The binder covered a patch of a TLDc domain-containing protein from Archelosauria where β-strands meet their neighbouring loops. That surface offered aromatic and aliphatic side chains, a glycine-rich loop and a scattering of charges, most of them acidic. Every structure and effect on binding described here came from computation, not from experiment.

Target sequence: QLAPHLPPRVTGHPWILLYCTARDGFSLRSMYRSMDKLSSPVLLAVRETSGQTFGAFSSTAIRLSRCFYGTGETFLFSFAPELKVFKWTGSNTFFMKGDADLLVLGGGRGKFGLWLDGDLYHGGSDPCETFGNESLAPHEQFFIRDVEVWALA

Starting minibinder, 93 residues: SSEAEVQARISRNRSKAALEELVQEAGNLIDEQKRLRREGASEGAQQKNKDKIALVAELIKKSVDKVRREKMDLPGHVAAAEKQYGKMKAILQ

Structure prediction before any mutation:
Amino acid sequence: QLAPHLPPRVTGHPWILLYCTARDGFSLRSMYRSMDKLSSPVLLAVRETSGQTFGAFSSTAIRLSRCFYGTGETFLFSFAPELKVFKWTGSNTFFMKGDADLLVLGGGRGKFGLWLDGDLYHGGSDPCETFGNESLAPHEQFFIRDVEVWALA
Amino acid sequence: SSEAEVQARISRNRSKAALEELVQEAGNLIDEQKRLRREGASEGAQQKNKDKIALVAELIKKSVDKVRREKMDLPGHVAAAEKQYGKMKAILQ
Repeated sequence: QLAPHLPPRVTGHPWILLYCTARDGFSLRSMYRSMDKLSSPVLLAVRETSGQTFGAFSSTAIRLSRCFYGTGETFLFSFAPELKVFKWTGSNTFFMKGDADLLVLGGGRGKFGLWLDGDLYHGGSDPCETFGNESLAPHEQFFIRDVEVWALA
Repeated sequence: SSEAEVQARISRNRSKAALEELVQEAGNLIDEQKRLRREGASEGAQQKNKDKIALVAELIKKSVDKVRREKMDLPGHVAAAEKQYGKMKAILQ
């Protein structure tokens, strides 16, 4: 379970589903809209077509941005099937960057820890400097089955 | 659209993001070098930062080469990357 890795300030608060692809459609723009004006931390969960689940925690809403942003509380996680958590290494501050066509979490030397294409059918993962992660998925590129975003009030 | 067209779009979008990340990284390293010089930091500390600059400059060149080889329509991103590349090369000279 993720609970031990979350900041204490979110413990004991109900999780609120802000966005899911089954209800809200497959679109990064729709995902960003679900977090408009949100100030609470969020959890991004992705399930790929072979059934593996992975994602990210962010202390801030995931939004369109011109530059990388975020905080050192950001982390990536995977279940394969055991939970692994990849916390900030301190090597850079490239936590996340949102574009209409691509969402990126984790960076360094042009490698991204997790990326999601604007159509939310395609994504990928590489080891990256920000989180020191291994690939979150069985292949460098994967097909997305569903995506969820939760507010951790 | 065909799978080839989808993969080309994804490759372009990933290259765009990679150039944006490398340009930001280059700017951070250039600013750090200016601070180290201004503060009179040791030659060792300055050289460590210059080593990072050299690496990022090489990665920018490789990314720009890929964008050009694959004829991706990213002229603004290439221009921004080449500007940072020039600044980094000047520091390394």

The binder's first helix made most of the contacts. Near its beginning, I10 lay against the target's W115 and H122; in the middle, A17 and A18 faced target F112; and farther along, E21 and Q24 met target F68 and F94. From the second helix, L55 and L59 rested on target R109. This design was the first baseline, and each variant was built on and compared with the baseline of the moment.

N13→D appeared to impair predicted binding severely. The asparagine had only brushed the target's D101, L102 and D117, but the aspartate put a negative charge close to D101, so repulsion was the likely cause. The binder also lost the hydrogen bond from Q7 to target Q141 and the salt bridge from R14 to target E140.

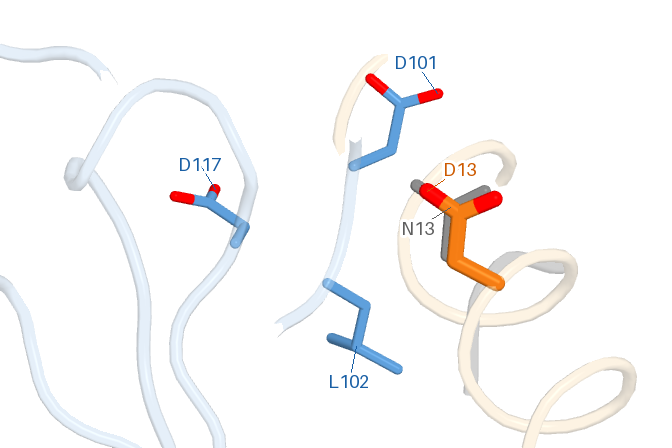
N13→D is shown with the old side chain in gray, the new one in orange, and target residues D101, L102 and D117 in blue. In every panel, a dashed line is a polar contact in that particular model; the discussion ignores those that don't recur across predictions.

With R14→L, the binder was predicted to perform like the baseline. The arginine had lain against target W115 and formed salt bridges with D126 and E140. Leucine gave up the bridges but kept W115 and added the target's L102 and F112, suggesting that hydrophobic contact could make up for the lost charge pairs.

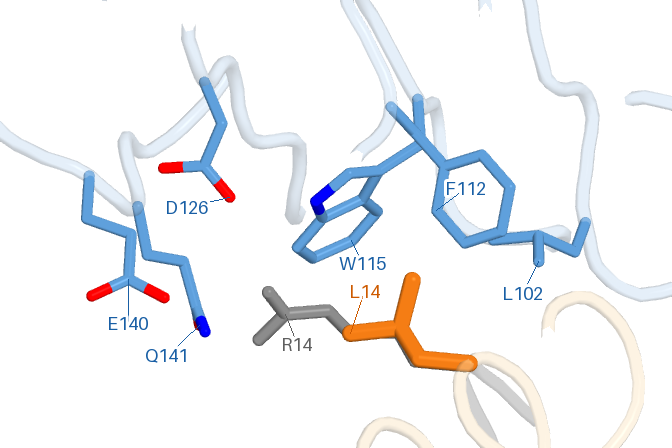
R14→L is shown among target L102, F112, W115, D126 and E140.

Bearing I10→Y + L22→H, the binder was expected to bind far less strongly. I10 had sat against target W115 and H122, and L22 against target R109, but the variant could not be placed reliably on the target. The tyrosine may have been too bulky for its site, although neither mutation was tested alone.

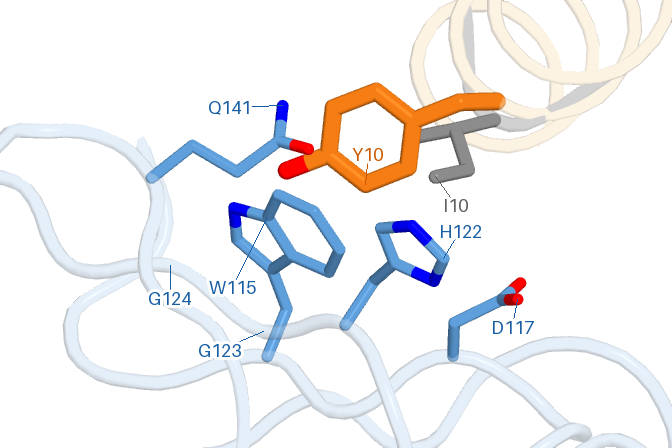
I10→Y is shown near target W115, D117 and H122, with the variant superimposed on the baseline's pose.

The A18→F variant probably bound worse, according to the prediction. Alanine had touched target F112, whereas the phenyl ring lay against R109 and G110 in the target's glycine-rich loop. Binder L59 lost its contact with R109, so the ring may have disturbed an existing interaction in making its own.

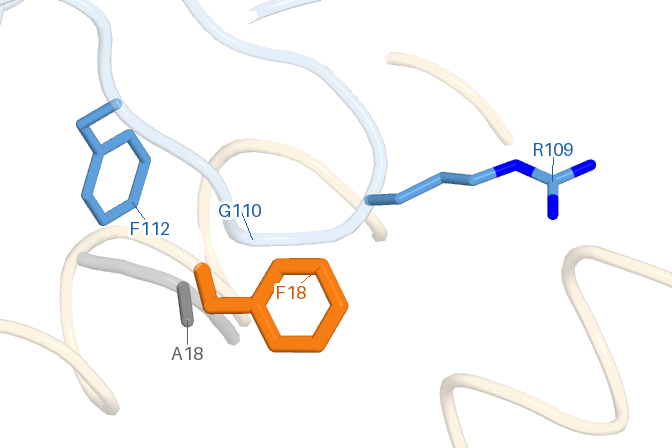
A18→F is shown beside target R109, G110 and F112.

Applied to the baseline, A17→L + A18→E strongly disfavored modelled binding. Both alanines had contacted target F112. L17 kept that contact and reached target L102 and V104, while E18 only grazed G110 and F112. Elsewhere, binder R14 lost target W115 and E140, and binder Q24 lost target F94. A carboxylate without a partner beside an aromatic ring could have been costly, but the pair did not isolate its effect.

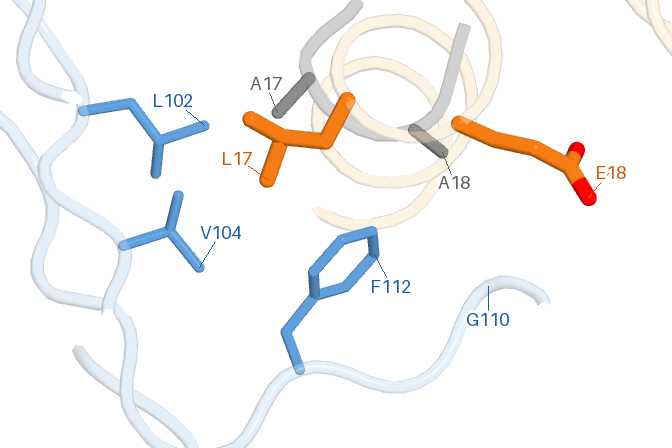
A17→L + A18→E is shown with target L102, V104, G110 and F112.

Q7→I appeared to weaken computed binding. The glutamine had hydrogen-bonded to target Q141, which an isoleucine side chain cannot do, and the replacement found no lasting contact. The position seemed better suited to a polar group.

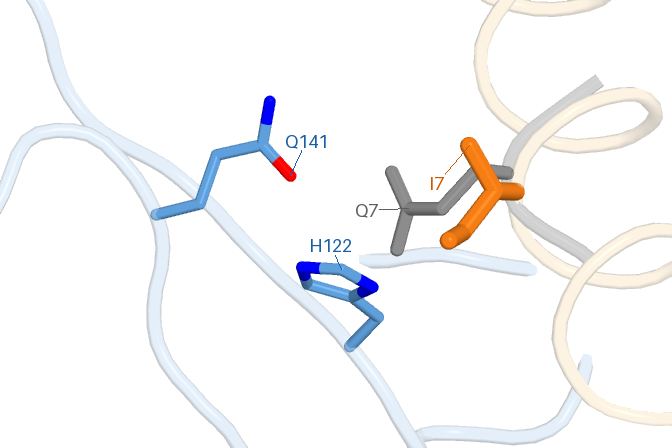
Q7→I is shown near target H122 and Q141.

When N28→M was assessed, predicted binding roughly matched the baseline. At the far end of the interface, the asparagine had scarcely reached target F94, and methionine settled against the ring. The added contact brought no evident benefit, perhaps because it was so peripheral.

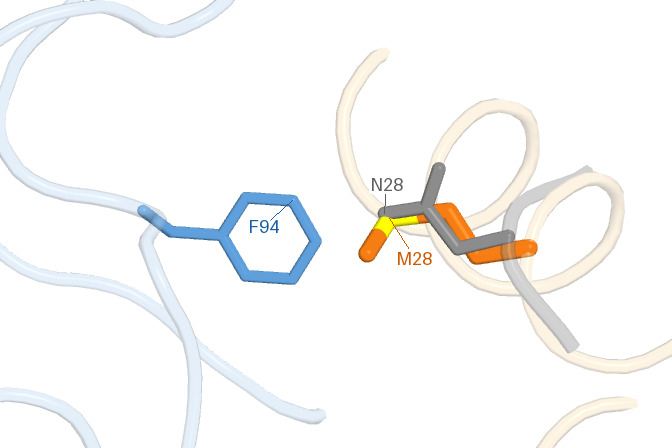
N28→M is shown next to target F94.

Carrying E25→D, the binder had essentially unchanged predicted affinity. The shorter side chain still touched target F94 and no longer sat close to the like charge of target E129, so that repulsion had probably cost little. The starting design remained the baseline.

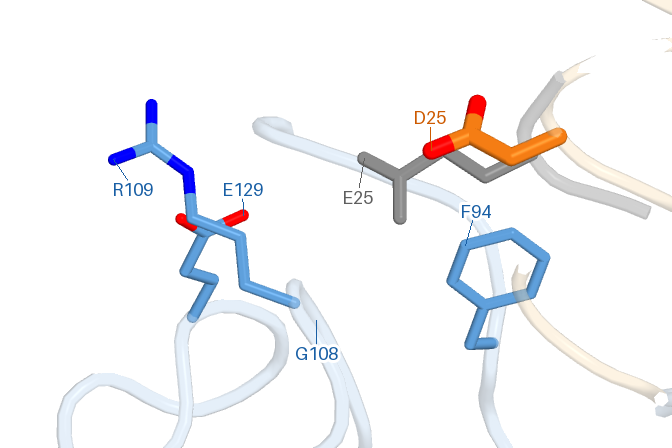
E25→D is shown with target F94, G108, R109 and E129.

The L22→M + Q24→I variant was predicted to bind better, and it became the new baseline. I24 gave up the glutamine's hydrogen bond to the backbone of target F68 but stayed against F68 and F94, whose rings plausibly suited a branched hydrocarbon better than an amide. M22 only skimmed target R109 and G110, where leucine had rested on R109. Along the helix, binder E3 gained a hydrogen bond to target H122, I10 reached target D117 and N13 reached target L102, while E20 stopped packing against target K97 but kept their salt bridge. With both mutations made together, neither could be credited alone.

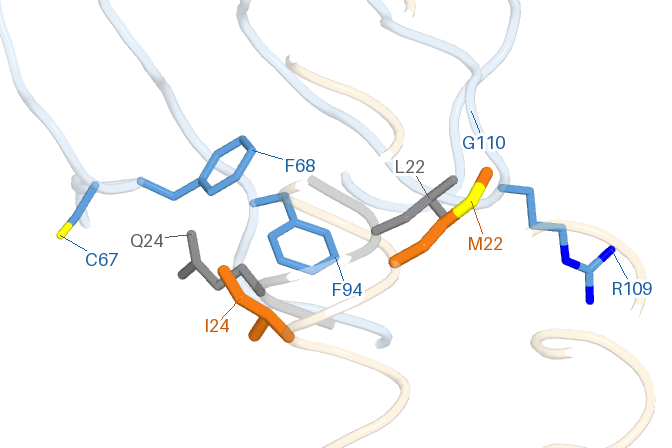
L22→M + Q24→I is shown with target F68, F94, R109 and G110.

A17→M appeared to have no real effect on modelled binding. Methionine kept the alanine's contact with target F112 and extended to K97, L102 and V104, while binder E3 lost its hydrogen bond. There was evidently room for a longer side chain, but no reward for filling it.

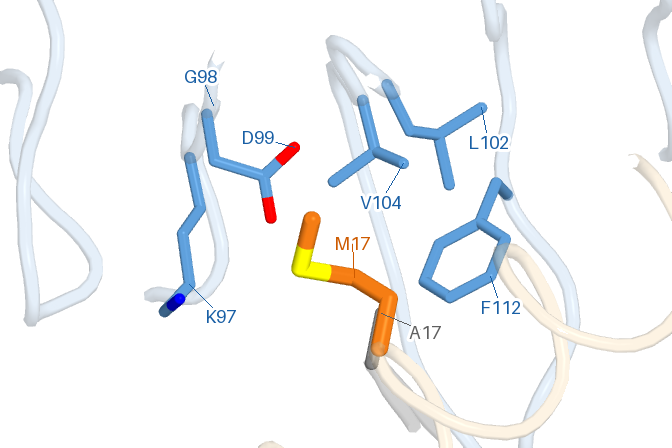
A17→M is shown among target K97, L102, V104 and F112.

With R9→H, the binder fell far below the baseline in predicted binding. R9 had formed a salt bridge with target D117, and the variant gave no dependable pose to compare. Histidine is shorter and mostly neutral, so it presumably could not replace arginine at this acidic patch.

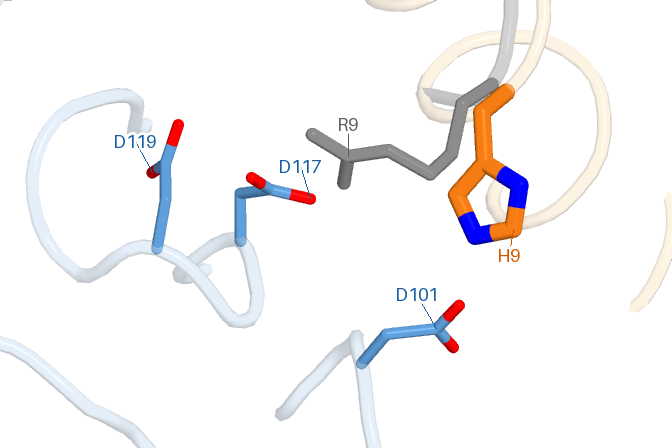
R9→H is shown near target D101, D117 and D119, with the variant laid over the baseline's pose.

Bearing R14→H, the binder was expected to bind with about the same strength. Histidine lost the salt bridges to target D126 and E140 but stayed on W115 and added F112. As with leucine earlier, contact with the aromatic rings seemed sufficient at this position.

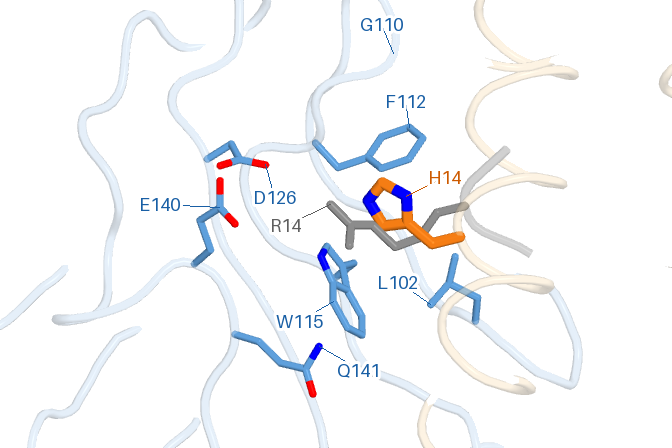
R14→H is shown with target F112, W115, D126 and E140.

The E20→W variant bound far worse in the prediction. The glutamate had paired with target K97, despite lying near the like charge of D99. No reliable placement emerged for the tryptophan variant, so the missing salt bridge and the bulk of the indole both remained possible causes.

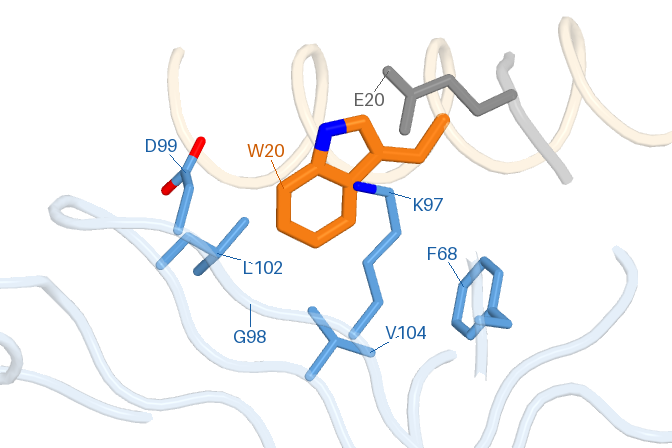
E20→W is shown near target F68, K97 and D99, with the variant overlaid on the baseline's pose.

Introduced into the baseline, R14→F + K16→A heavily disfavored computed binding. F14 lay against target F112 and W115 without the arginine's salt bridges, and A16 made no stable contact where lysine had paired with target D99. Binder E3, V6 and Q7 also lost their contacts with target H122 and Q141, though E25 gained a salt bridge to target R109. Since position 14 had tolerated leucine and histidine, suspicion fell on the loss of K16, but the phenylalanine or the combination could also have been responsible.

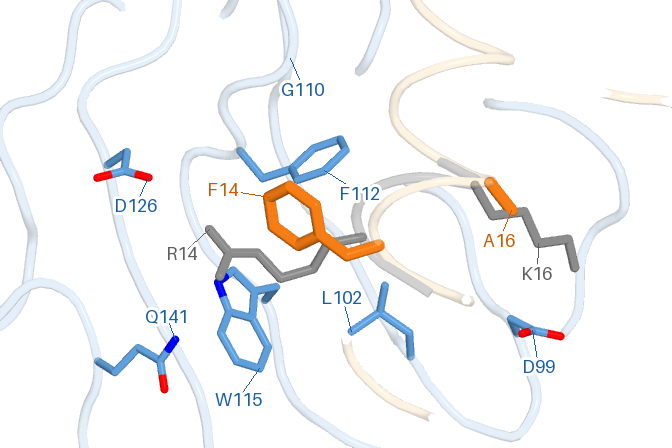
R14→F + K16→A is shown with target D99, F112, W115 and D126.

E21→L appeared to leave predicted binding about where it was. The glutamate had lain among target F68, F94, G107 and G108, hydrogen-bonding to the G108 backbone. Leucine kept those neighbours and added target F112 but lost the hydrogen bond, in what may have been an even trade.

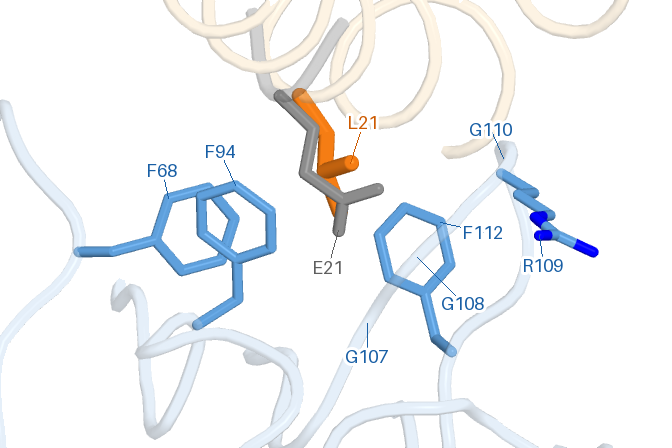
E21→L is shown among target F68, F94, G107, G108 and F112.

When E21→M was assessed, the binder was predicted to outperform the baseline, and the mutation was carried forward. Methionine likewise exchanged the hydrogen bond for contact with target F112 and touched the same residues as leucine. In both variants, binder E25 gained a hydrogen bond to the backbone of target R109 and binder R14 lost its bridge to target D126; here R14 also reached F112. The contacts hardly explained the difference, though the flexible, unbranched methionine may have fitted more closely between the rings and the glycines.

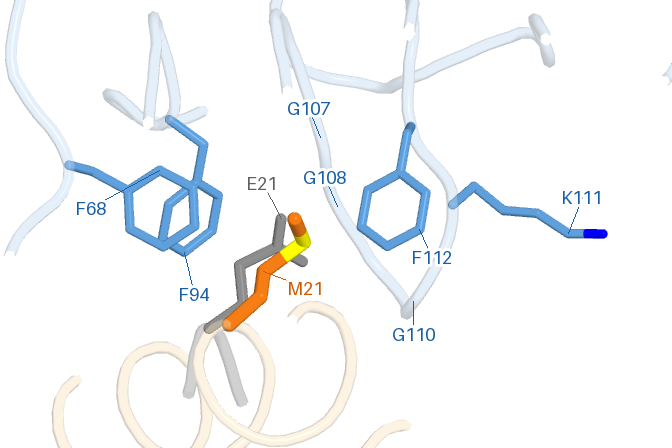
E21→M is shown among target F68, F94, G107, G108 and F112.

Carrying E3→I, the binder showed little change in modelled affinity, and the mutation was not kept. The glutamate's hydrogen bond to target H122 disappeared, and isoleucine found no steady partner. Binder Q7 also lost its bond to target Q141, so that bond alone might not have explained the earlier cost of Q7→I.

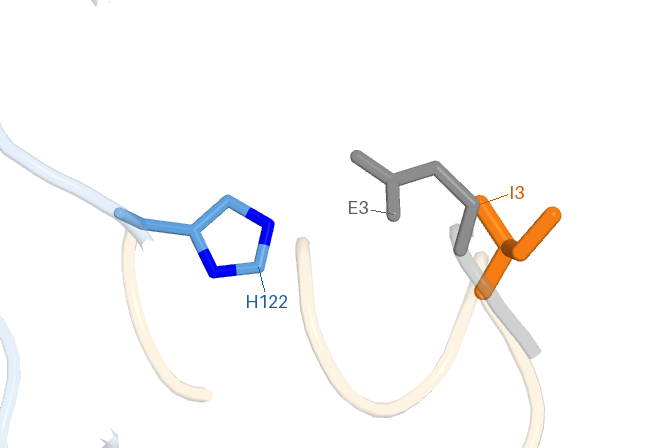
E3→I is shown beside target H122.

The best design overall carried E21→M + L22→M + Q24→I and was predicted to bind far better than the start, with a confidently modelled interface.

Final sequence: SSEAEVQARISRNRSKAALEMMVIEAGNLIDEQKRLRREGASEGAQQKNKDKIALVAELIKKSVDKVRREKMDLPGHVAAAEKQYGKMKAILQ

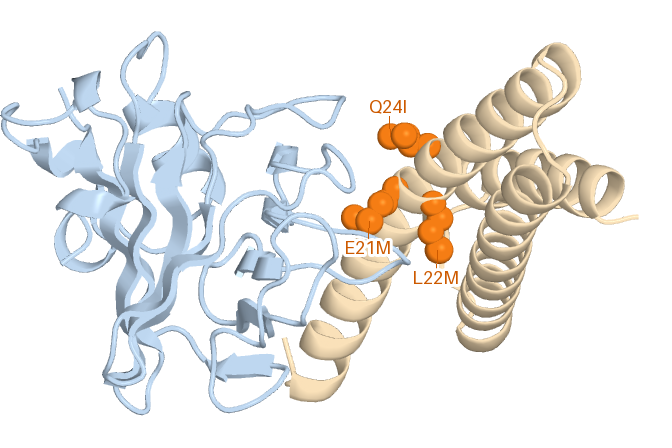
The final complex is shown with the target in pale blue, the binder in pale orange, and the side chains changed by E21→M + L22→M + Q24→I as orange spheres.

Taken together, the predictions favored a helix that laid nonpolar side chains along the target's aromatic residues and matched the charges on either side. At target F68, F94 and F112, they preferred methionine at binder position 21 over glutamate or leucine, and they favored I24 against F68 and F94, tested only together with M22. Binder I10 and R14 covered target W115, with leucine or histidine also acceptable at 14, while L55 and L59 stayed against target R109. Among the binder's polar residues, the predictions supported keeping Q7, E20 opposite target K97, and probably K16 opposite target D99. They also favored arginine over histidine at 9, although its salt bridge was not among the final contacts.

The changes to avoid were an acid at binder position 13 beside target D101, tryptophan at 20 and probably anything large at 18. Tyrosine at 10 and glutamate at 18 were suspect, but only from paired mutations. Single mutations at 3, 17, 25 and 28 made little predicted difference, even when they added contact with the target.